The surface this binder covers is a patch of β-strands and the loops between them, greasy along its middle and dotted with charge around it. It belongs to subunit B of the Na(+)-translocating NADH-quinone reductase from Vibrio, a respiratory enzyme that pumps sodium ions out of the bacterial cell. The chain shown may be only one domain of that subunit. The binder is a nanobody, and it meets the patch with all three of its CDR loops. Every structure and every outcome described here is computed, and nothing has been measured. Residues are numbered sequentially along each chain shown, not by an antibody scheme.

Target: MELLIESLEGDIYLAYQVQGTHKAPLRDQHNNPRTFRSLEQVREHCSGENYQSASLLQATAYDEMCGFGESERNATVMNLNWF

Starting binder: QVQLVESGGGLVQAGGSLRLSCAASGNSIFELAMGWYRQTPGSQRELVATINLLASLGAGNTNYVDSVKGRFTISGDNAKNTVYLQMSSLKPEDTAVYYCNLRAVLLLPLIIEDYWGQGTQVTVSS

The predicted pose of the binder on its target:
Amino acid sequence: MELLIESLEGDIYLAYQVQGTHKAPLRDQHNNPRTFRSLEQVREHCSGENYQSASLLQATAYDEMCGFGESERNATVMNLNWF
Amino acid sequence: QVQLVESGGGLVQAGGSLRLSCAASGNSIFELAMGWYRQTPGSQRELVATINLLASLGAGNTNYVDSVKGRFTISGDNAKNTVYLQMSSLKPEDTAVYYCNLRAVLLLPLIIEDYWGQGTQVTVSS
Repeated sequence: MELLIESLEGDIYLAYQVQGTHKAPLRDQHNNPRTFRSLEQVREHCSGENYQSASLLQATAYDEMCGFGESERNATVMNLNWF
Repeated sequence: QVQLVESGGGLVQAGGSLRLSCAASGNSIFELAMGWYRQTPGSQRELVATINLLASLGAGNTNYVDSVKGRFTISGDNAKNTVYLQMSSLKPEDTAVYYCNLRAVLLLPLIIEDYWGQGTQVTVSS
């Protein structure tokens, strides 16, 4: 099982469990996708689980707002080396 | 190992409608965006419509080529890993092979790639 973390604007993060074709956000007590305020908060929340890896995905809003007509779909991904 | 399966193409008279669908399956992937492109012989593939699936990009945000705005609608069903293109008020110039595209993160190896379907023919007669 793999952990994927998506960086949002305003230093907000979403976290997802990924296994095969199945992906599911980590959820709060109200069954809504849980938001986190830092990578450390995600790591602490996940520390007792059996993840094989943790990766950070970042999209750049600048690239979506450039030039004429079309947004380029830009993102970067990196291993966090937590596990 | 990622597969995209398109369906819904065919022959239709001008002014008619078609709904294309594309379902993604495969290994551990995380979808960033899906879309539809089209191509006529001798030309480059042209963007038709895209939908963002990444929350930081405004999941559900769409983009269309000007020639289809107001006539085509892209939508997604995250529960089924499926994207749709509803085509209305079709014109003969919409005739092309339509390709589904997926931009996704592969987790092993950790990379971002684009995947393409095999294409589905849409033919609009006068």

On the target, L4, L57, A59 and V77 form much of the greasy ground, with E2, E6, K23 and R73 supplying charge. In the starting binder, CDR1 sets F30 against L4, Y16, K23 and L57 of the target and pairs E31 with K23. CDR2 holds E6 through A55 and S56. CDR3 lays V105, L107, L110 and I112 over the hydrophobic strands, while R103 reaches R73.

The first mutant carries L32I, A55V and V105P. In the parent, L32 rests against the target's L57, A55 gives a backbone hydrogen bond to E6, and V105 covers L57 and V77. Here's what the trio does to this binder: it lowers the predicted affinity, and the starting design stays the best so far. The model offers no trustworthy placement for the mutant, so its new contacts can't be described. Proline's rigid ring in CDR3 may be part of the trouble, but the three substitutions can't be separated.

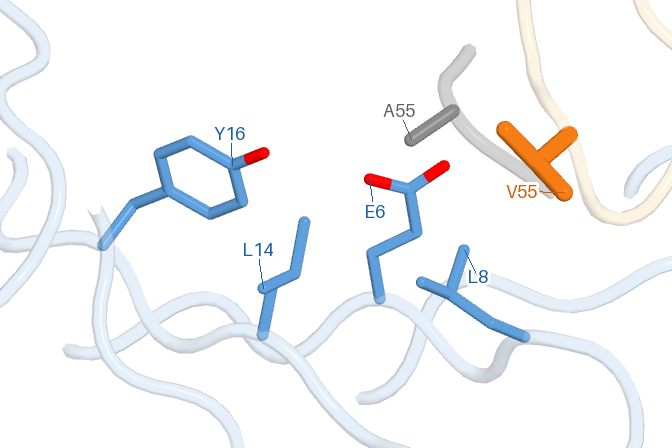
Close-up of A55V near target residues E6, L8, L14 and Y16, with the old side chain in gray, the new one in orange and the target's residues in blue. These views use one predicted model apiece and draw its polar contacts as dashes; the description keeps to bonds found in a majority of the models.

The second mutant combines E31L and L108R. E31 forms a salt bridge with the target's K23; L108 has no lasting contact with the target. Assuming the binder acquires both, the complex is predicted to be more stable, and this mutant becomes the best design so far. L31 only grazes K23, so one salt bridge is gone, but R108 makes another with the target's E2 and a hydrogen bond to Q52. A positive side chain opposite E2 is the likelier source of the gain, though the pair was only tried together.

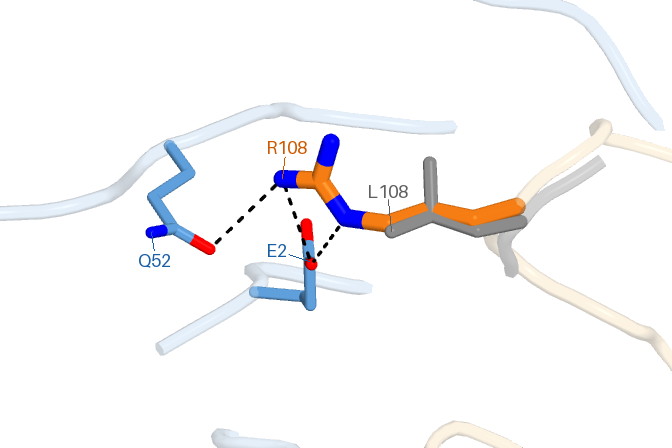
Close-up of L108R, with target residues E2 and Q52.

N27D, S28T and L54I come next. N27 lies against the target's G20, S28 shares a backbone-to-backbone hydrogen bond with that same glycine, and L54 covers E6 and L57. For binding to the target, the trio is predicted to be roughly neutral, so the best design so far is kept. T28 now reaches the backbone of G20 with its side chain, D27 skims G20 and T21, and I54 keeps E6 but lets go of L57. Small gains and losses may simply cancel.

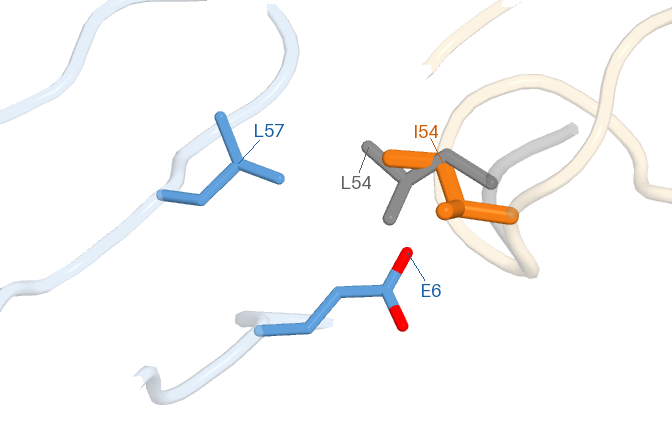
Close-up of L54I, with target residues E6 and L57.

Another mutant pairs L54I with V105H and I112M. L54 again covers the target's E6 and L57, V105 sits on V77, and I112 lies along A75, T76 and V77. Should the binder carry all three, its affinity for the target is predicted to fall a long way, and the mutant is dropped. No reliable pose comes out of the model. Histidine is more polar than valine and would probably suit V77 poorly, but the contacts can't confirm it.

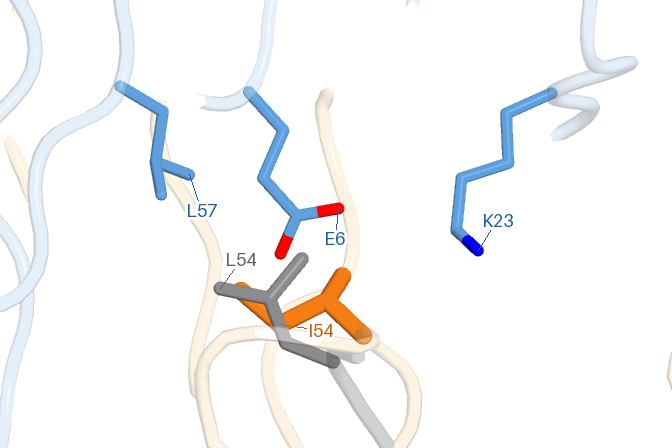
Close-up of L54I, with target residues E6, K23 and L57.

Next are L54H, R103K and I111V. L54 covers the target's E6 and L57, R103 forms a salt bridge with E72, and I111 only brushes V77. The three leave the binder a weaker one by prediction, and the best design so far is unchanged. H54 gains a hydrogen bond to E6 but gives up L57, while K103 stays beside E72 without the salt bridge. The lost greasy contact and the lost charge pairing are both plausible causes. V111 touches the target as lightly as its predecessor did.

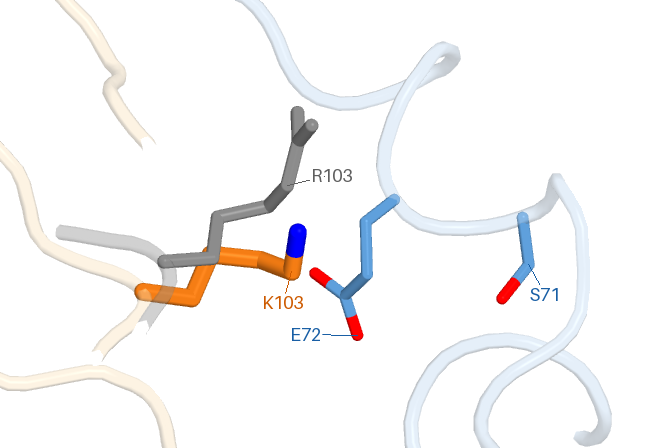
Close-up of R103K, with target residues S71 and E72.

S28I, L107Q and I111V are combined in the following mutant. S28 bonds backbone to backbone with the target's G20, L107 covers E2 and V18, and I111 grazes V77. The prediction is for much weaker binding, so nothing is carried forward. The mutant has no dependable pose. A likely contributor is Q107, which sets a polar side chain where leucine had met V18, although S28I could matter just as much.

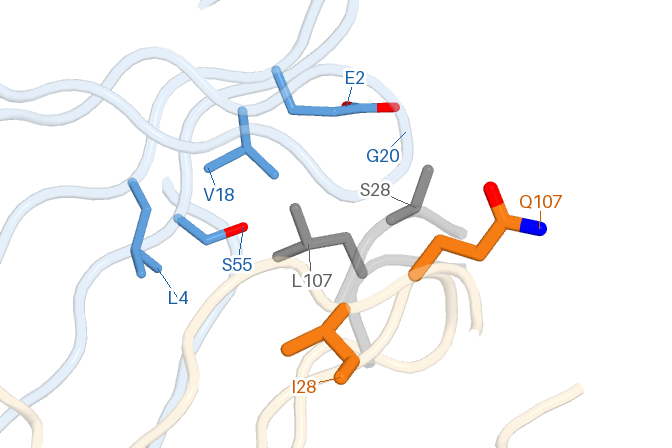
Close-up of S28I and L107Q, with the mutant laid onto the earlier design's pose and target residues E2, L4, V18, G20 and S55 shown.

Now S56K and R108T. S56 holds the target's E6 twice, through its backbone and its side chain, and R108 has the salt bridge with E2 and the hydrogen bond to Q52. Here's what the pair does to this binder: it lowers the predicted affinity, and the best design so far stands. The binder settles differently on the target, and neither K56 nor T108 keeps a lasting contact. A55 also loses its bond to E6, while I29 gains contacts with G20 and T21. Losing the hold on both glutamates probably outweighs that gain.

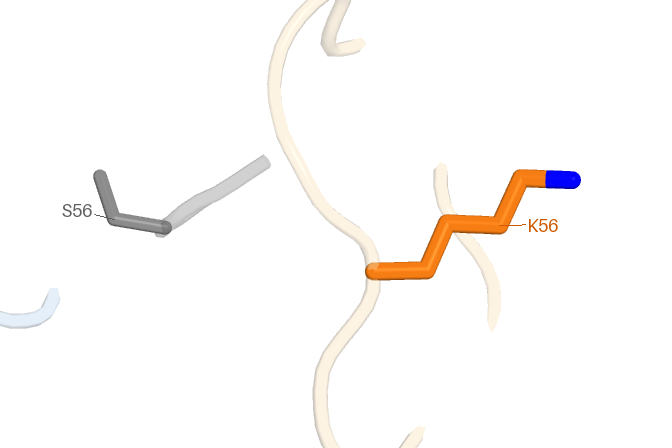
Close-up of S56K, with the old binder laid onto the new pose and no target residue close enough to be drawn.

N52D, L54I and L57V all fall in CDR2. N52 makes no lasting contact, L54 covers the target's E6 and L57, and the binder's own L57 just touches E6, A59 and N74. Assuming the binder acquires the trio, the complex is predicted to be more stable, and this mutant becomes the best design so far. V57 now sits firmly on A59 and T60, D52 comes near R73, and I54 touches its neighbors only lightly. Valine's smaller side chain may fit A59 better, and an acid near R73 is at least the right charge; which substitution matters most is unknown.

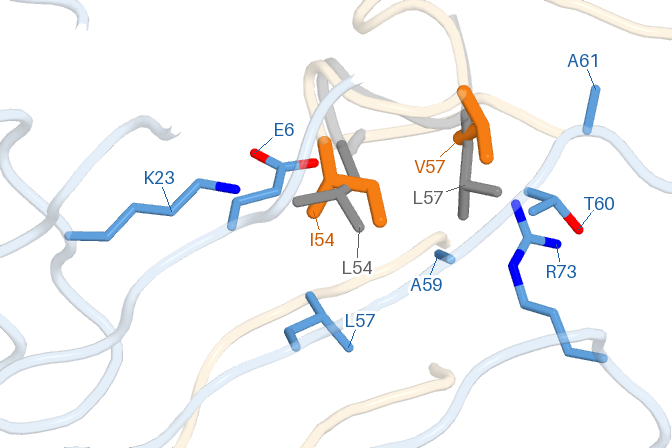
Close-up of L54I and L57V, with target residues E6, K23, L57, A59, T60, A61 and R73.

G26H, R103L and L110H follow. G26 bonds backbone to backbone with the target's T21, R103 reaches the backbones of S71 and R73, and L110 covers S55, V77, M78 and N79. For binding to the target, this trio is predicted to be strongly detrimental, and it is not kept. The binder shifts on the surface. H110 bonds to S55 and keeps N79 but leaves V77 and M78, L103 merely rests on R73, and F30 drops V18. Swapping a greasy side chain for a polar one at 110 is a reasonable suspect, though not an isolated one.

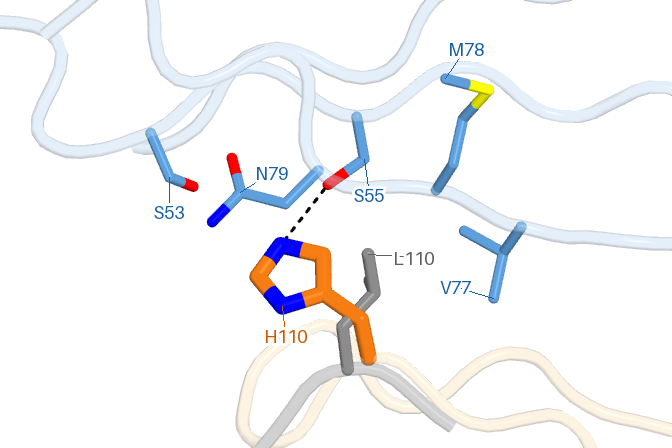
Close-up of L110H, with target residues S53, S55, V77, M78 and N79.

The next mutant brings L31P, L107F and L110I. L31 gives a backbone hydrogen bond to the target's K23, L107 covers E2 and V18, and L110 covers S55, V77, M78 and N79. Should the binder carry them, its affinity for the target is predicted to rise, and this mutant becomes the best design so far. P31 keeps the bond to K23, F107 adds L4 to its contacts, and I110 gives up only M78. V105 also reaches L4, and N81 bonds to the backbone of T21. The larger aromatic ring at 107 probably helps by covering more of the greasy surface, but the three came together.

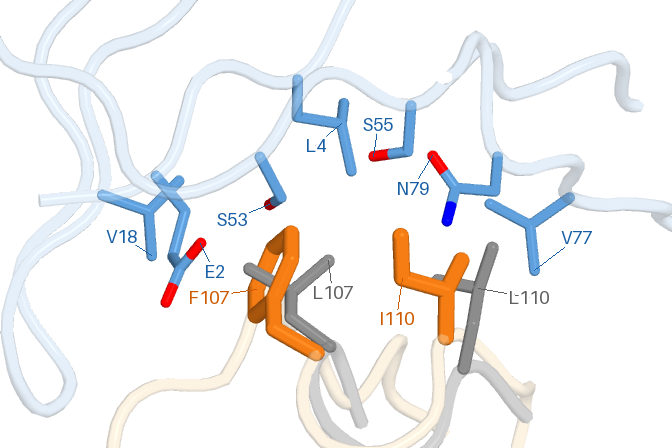
Close-up of L107F and L110I, with target residues E2, L4, V18, S53, S55, V77 and N79.

L32Y, F107I and R108K are tried on that design. L32 rests on the target's L57, F107 covers E2, L4 and V18, and R108 pairs with E2. The trio leaves the binder a far weaker one by prediction, and the best design so far is retained. I107 holds only E2, and K108 loses the salt bridge and just grazes Q52. Y32 actually adds A75 to its contact with L57. The smaller side chain at 107 likely costs greasy contact, but it can't take all the blame.

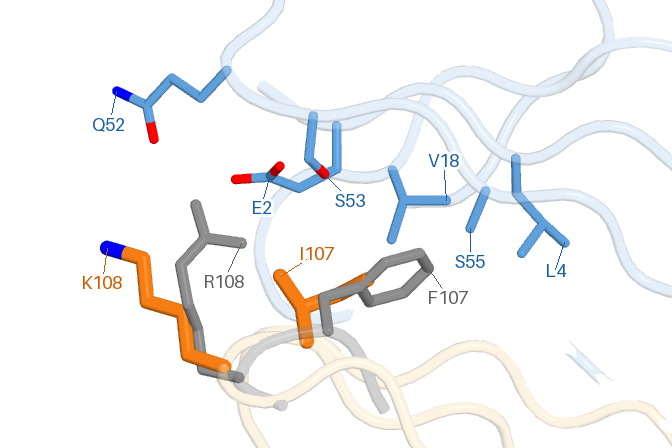
Close-up of F107I and R108K, with target residues E2, L4, V18, Q52, S53 and S55.

D52L, R108K and I111R form another trio. D52 now makes a full salt bridge with the target's R73, R108 has its own with E2, and I111 skims V77. Binding is predicted to weaken, and the mutant is set aside. L52 turns to Y62 and C66, K108 finds Q52 but not E2, and R111 touches V77 no more firmly than isoleucine did. R103 also loses the backbone of R73. Two lost charge pairs are a likely reason for the decline.

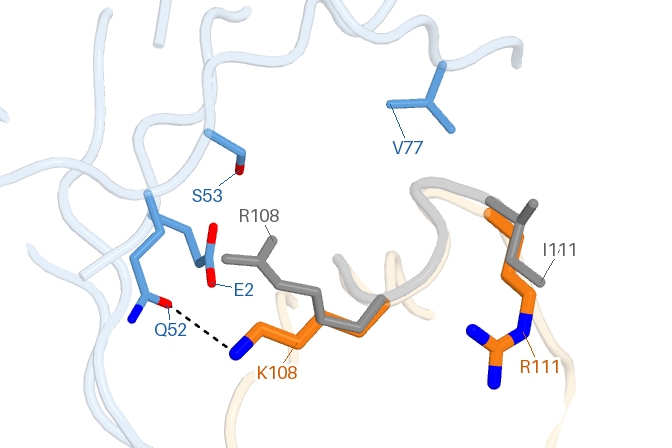
Close-up of R108K and I111R, with target residues E2, Q52, S53 and V77.

I54L, V57G and R108S come next. I54 rests on the target's L57, V57 sits on A59 and T60, and R108 pairs with E2. Here's what they do to this binder: they lower its predicted affinity, and the best design so far holds. L54 only brushes E6 and L57, while G57 and S108 have no lasting contact. D52's salt bridge with R73 and A55's bond to E6 vanish too. Glycine has no side chain to cover A59 and serine no charge for E2, so either could contribute.

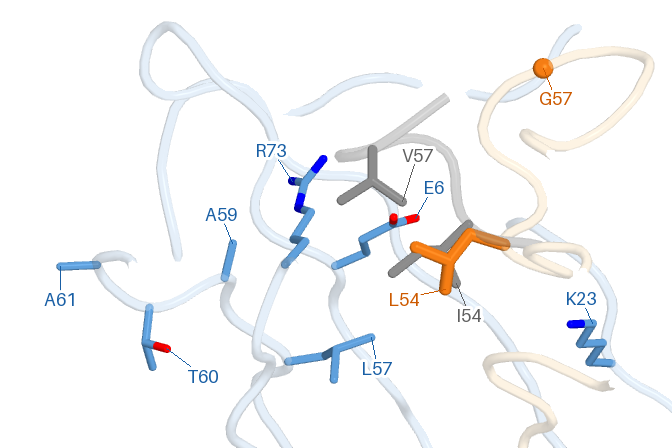
Close-up of I54L and V57G, with target residues E6, K23, L57, A59, T60, A61 and R73.

V57A, I110L and I112V trade one greasy residue for another. V57 sits on the target's A59 and T60, I110 on S55, V77 and N79, and I112 on A75, T76 and V77. Assuming the binder acquires them, the complex is predicted to be less stable, and they are not adopted. A57 loses its steady contact and V112 merely skims A75 and V77, whereas L110 regains M78. The two shortened side chains are the more likely cause, since L110 gives up nothing visible.

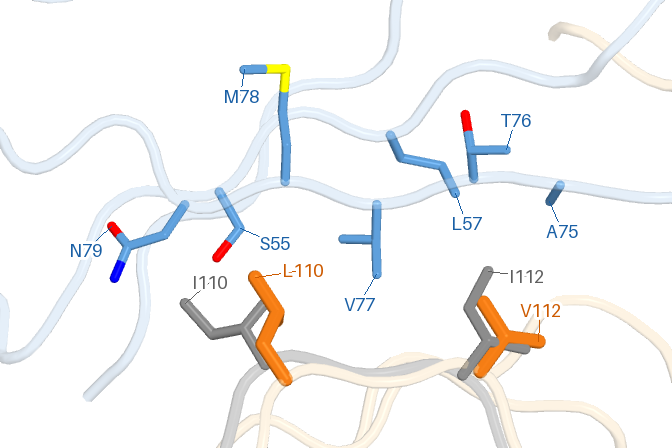
Close-up of I110L and I112V, with target residues S55, L57, A75, T76, V77, M78 and N79.

P31S, L53G and V57A make up the following mutant. P31 and L53 each give a backbone hydrogen bond to the target's K23, and V57 covers A59 and T60. For binding to the target, the trio is predicted to be severely detrimental, and the best design so far remains. The model finds no pose worth trusting. Glycine makes a loop more flexible, which may loosen the hold on K23, but no contacts are available to test the idea.

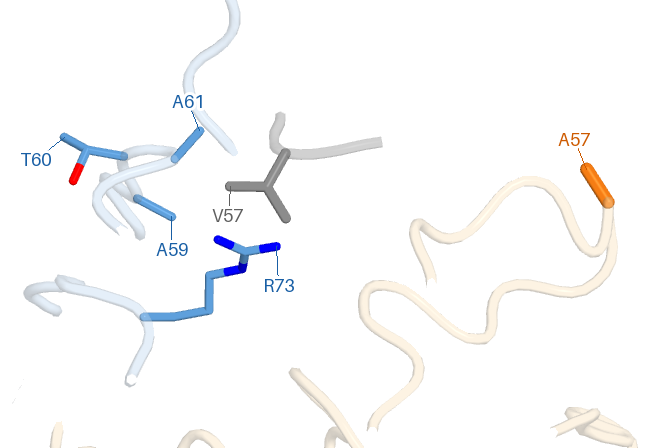
Close-up of V57A, with the mutant laid onto the earlier design's pose and target residues A59, T60, A61 and R73 shown.

F30L, F107E and D114E are combined next. F30 spans the target's L4, Y16, K23 and L57, F107 covers E2, L4 and V18, and D114 makes no lasting contact. Should the binder carry them, its affinity for the target is predicted to fall sharply, so the parent is kept. Again the pose is unreliable. E107 would bring a negative charge to a spot where F107 lies beside E2, which is probably unfavorable; the share due to F30L is unknown.

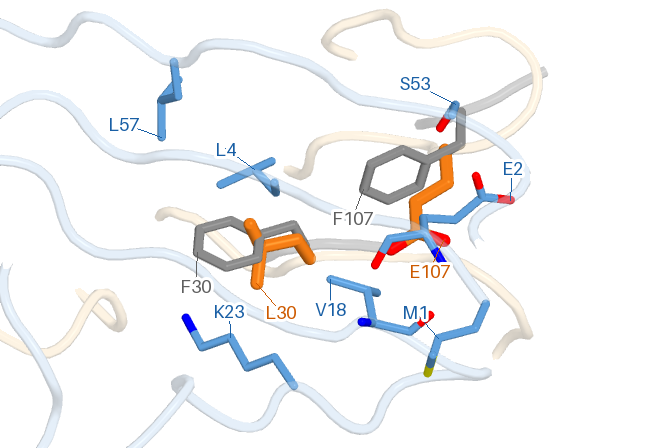
Close-up of F30L and F107E, with the mutant laid onto the earlier design's pose and target residues M1, E2, L4, V18, K23, S53 and L57 shown.

S28G, F30S and R108K form the next trio. S28 reaches the backbone of the target's G20 with its side chain, F30 spans L4, Y16, K23 and L57, and R108 pairs with E2. They leave the binder a much weaker one by prediction, and none is carried forward. The pose moves. G28 still bonds to G20 through its backbone, but S30 only grazes L4 and K23, K108 loses E2, and the backbone bonds from P31 and L53 to K23 disappear. Replacing a large aromatic ring with a small polar side chain plausibly accounts for some of the loss.

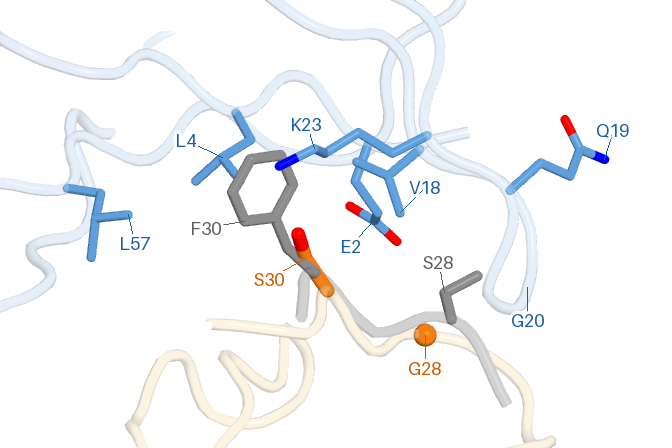
Close-up of S28G and F30S, with target residues E2, L4, V18, Q19, G20, K23 and L57.

V105F is tried with R108G. V105 sits on the target's L4 and V77, and R108 holds E2. The pair is predicted to weaken binding greatly, and the best design so far is unchanged. F105 keeps both partners and adds S55, yet G108 touches nothing steadily, I110 loses S55 and V57 loses T60. Removing the positive charge opposite E2 is one likely cost, and the extra contact at 105 evidently doesn't make up for the losses.

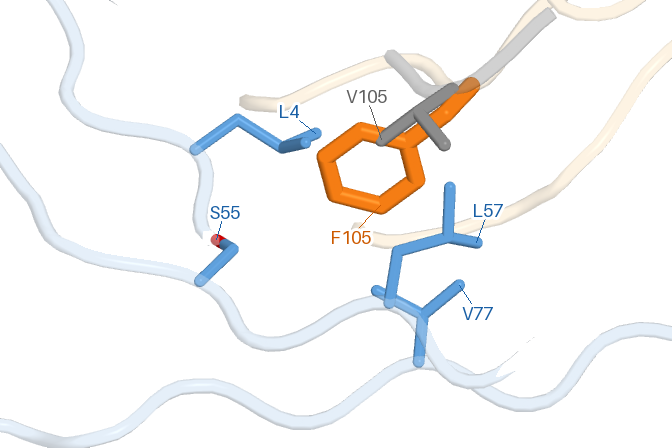
Close-up of V105F, with target residues L4, S55, L57 and V77.

L32Y returns, now with N101M. L32 rests on the target's L57, and N101 makes no lasting contact. Here's what the pair does to this binder: it lowers the predicted affinity, and the mutant is not kept. Y32 touches L57, R73 and A75, while M101 is as idle as N101 was. The contacts at position 32 therefore don't explain the drop. Losses nearby may: P31 and L53 no longer bond to K23, and V57 leaves A59.

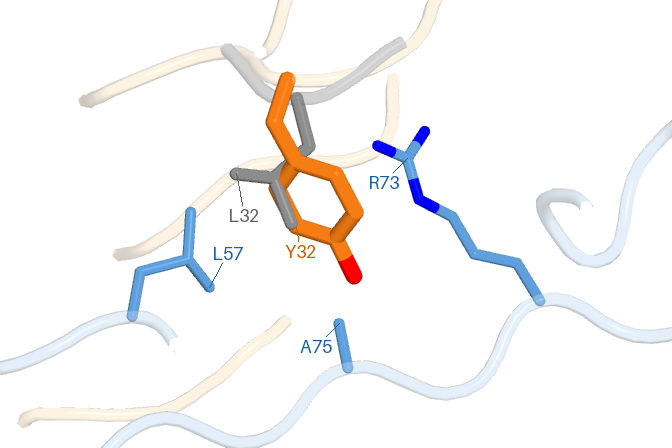
Close-up of L32Y, with target residues L57, R73 and A75.

The best design overall is the mutant that brought in L31P, L107F and L110I on top of L108R, N52D, L54I and L57V. It is predicted to bind far better than the starting binder, and its modelled interface is confident.

Final binder: QVQLVESGGGLVQAGGSLRLSCAASGNSIFPLAMGWYRQTPGSQRELVATIDLIASVGAGNTNYVDSVKGRFTISGDNAKNTVYLQMSSLKPEDTAVYYCNLRAVLFRPIIIEDYWGQGTQVTVSS

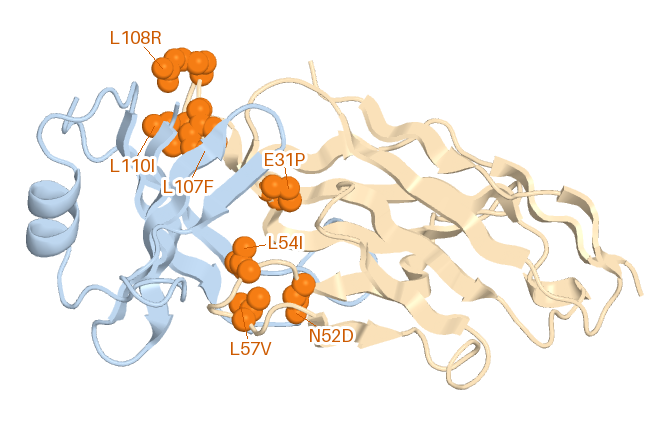
The whole final complex, with the target in pale blue, the binder in pale orange and the side chains that differ from the start as orange spheres.

What this target wants, as far as the predictions go, is a greasy core with well-placed charges around it. At 107 they favor a large hydrophobic side chain over E2, L4 and V18 of the target: phenylalanine belongs to the best design, while glutamine, glutamate and isoleucine each appear in much weaker mutants. F30 is worth keeping too, since both mutants that replace it fall far. Valine is favored at 105, isoleucine at 112 and leucine at 32, where every alternative tried sits in a weaker mutant. Position 110 should stay aliphatic, isoleucine or perhaps leucine, and position 54 also seems comfortable with either. At 57, valine covers A59 and T60, whereas alanine and glycine lose that contact wherever a pose can be read.

For charge, the predictions favor arginine at 108 facing the target's E2, aspartate at 52 facing R73, and arginine at 103. Lysine is a doubtful stand-in at 108 or 103, as it loses the salt bridge in each case. S56 should be left to hold E6. Position 28 tolerates threonine in a neutral trio, but isoleucine and glycine there both come with steep losses. K23 is best met by the backbones of P31 and L53 and the ring of F30; a salt bridge to it appears dispensable, since the starting one was lost in a better mutant. The things to avoid are polar side chains in the greasy core, shortened ones at 57 and 112, and any trade that gives up the contact with E2. Nearly every substitution was tried in company, so these are preferences to test singly, not settled rules.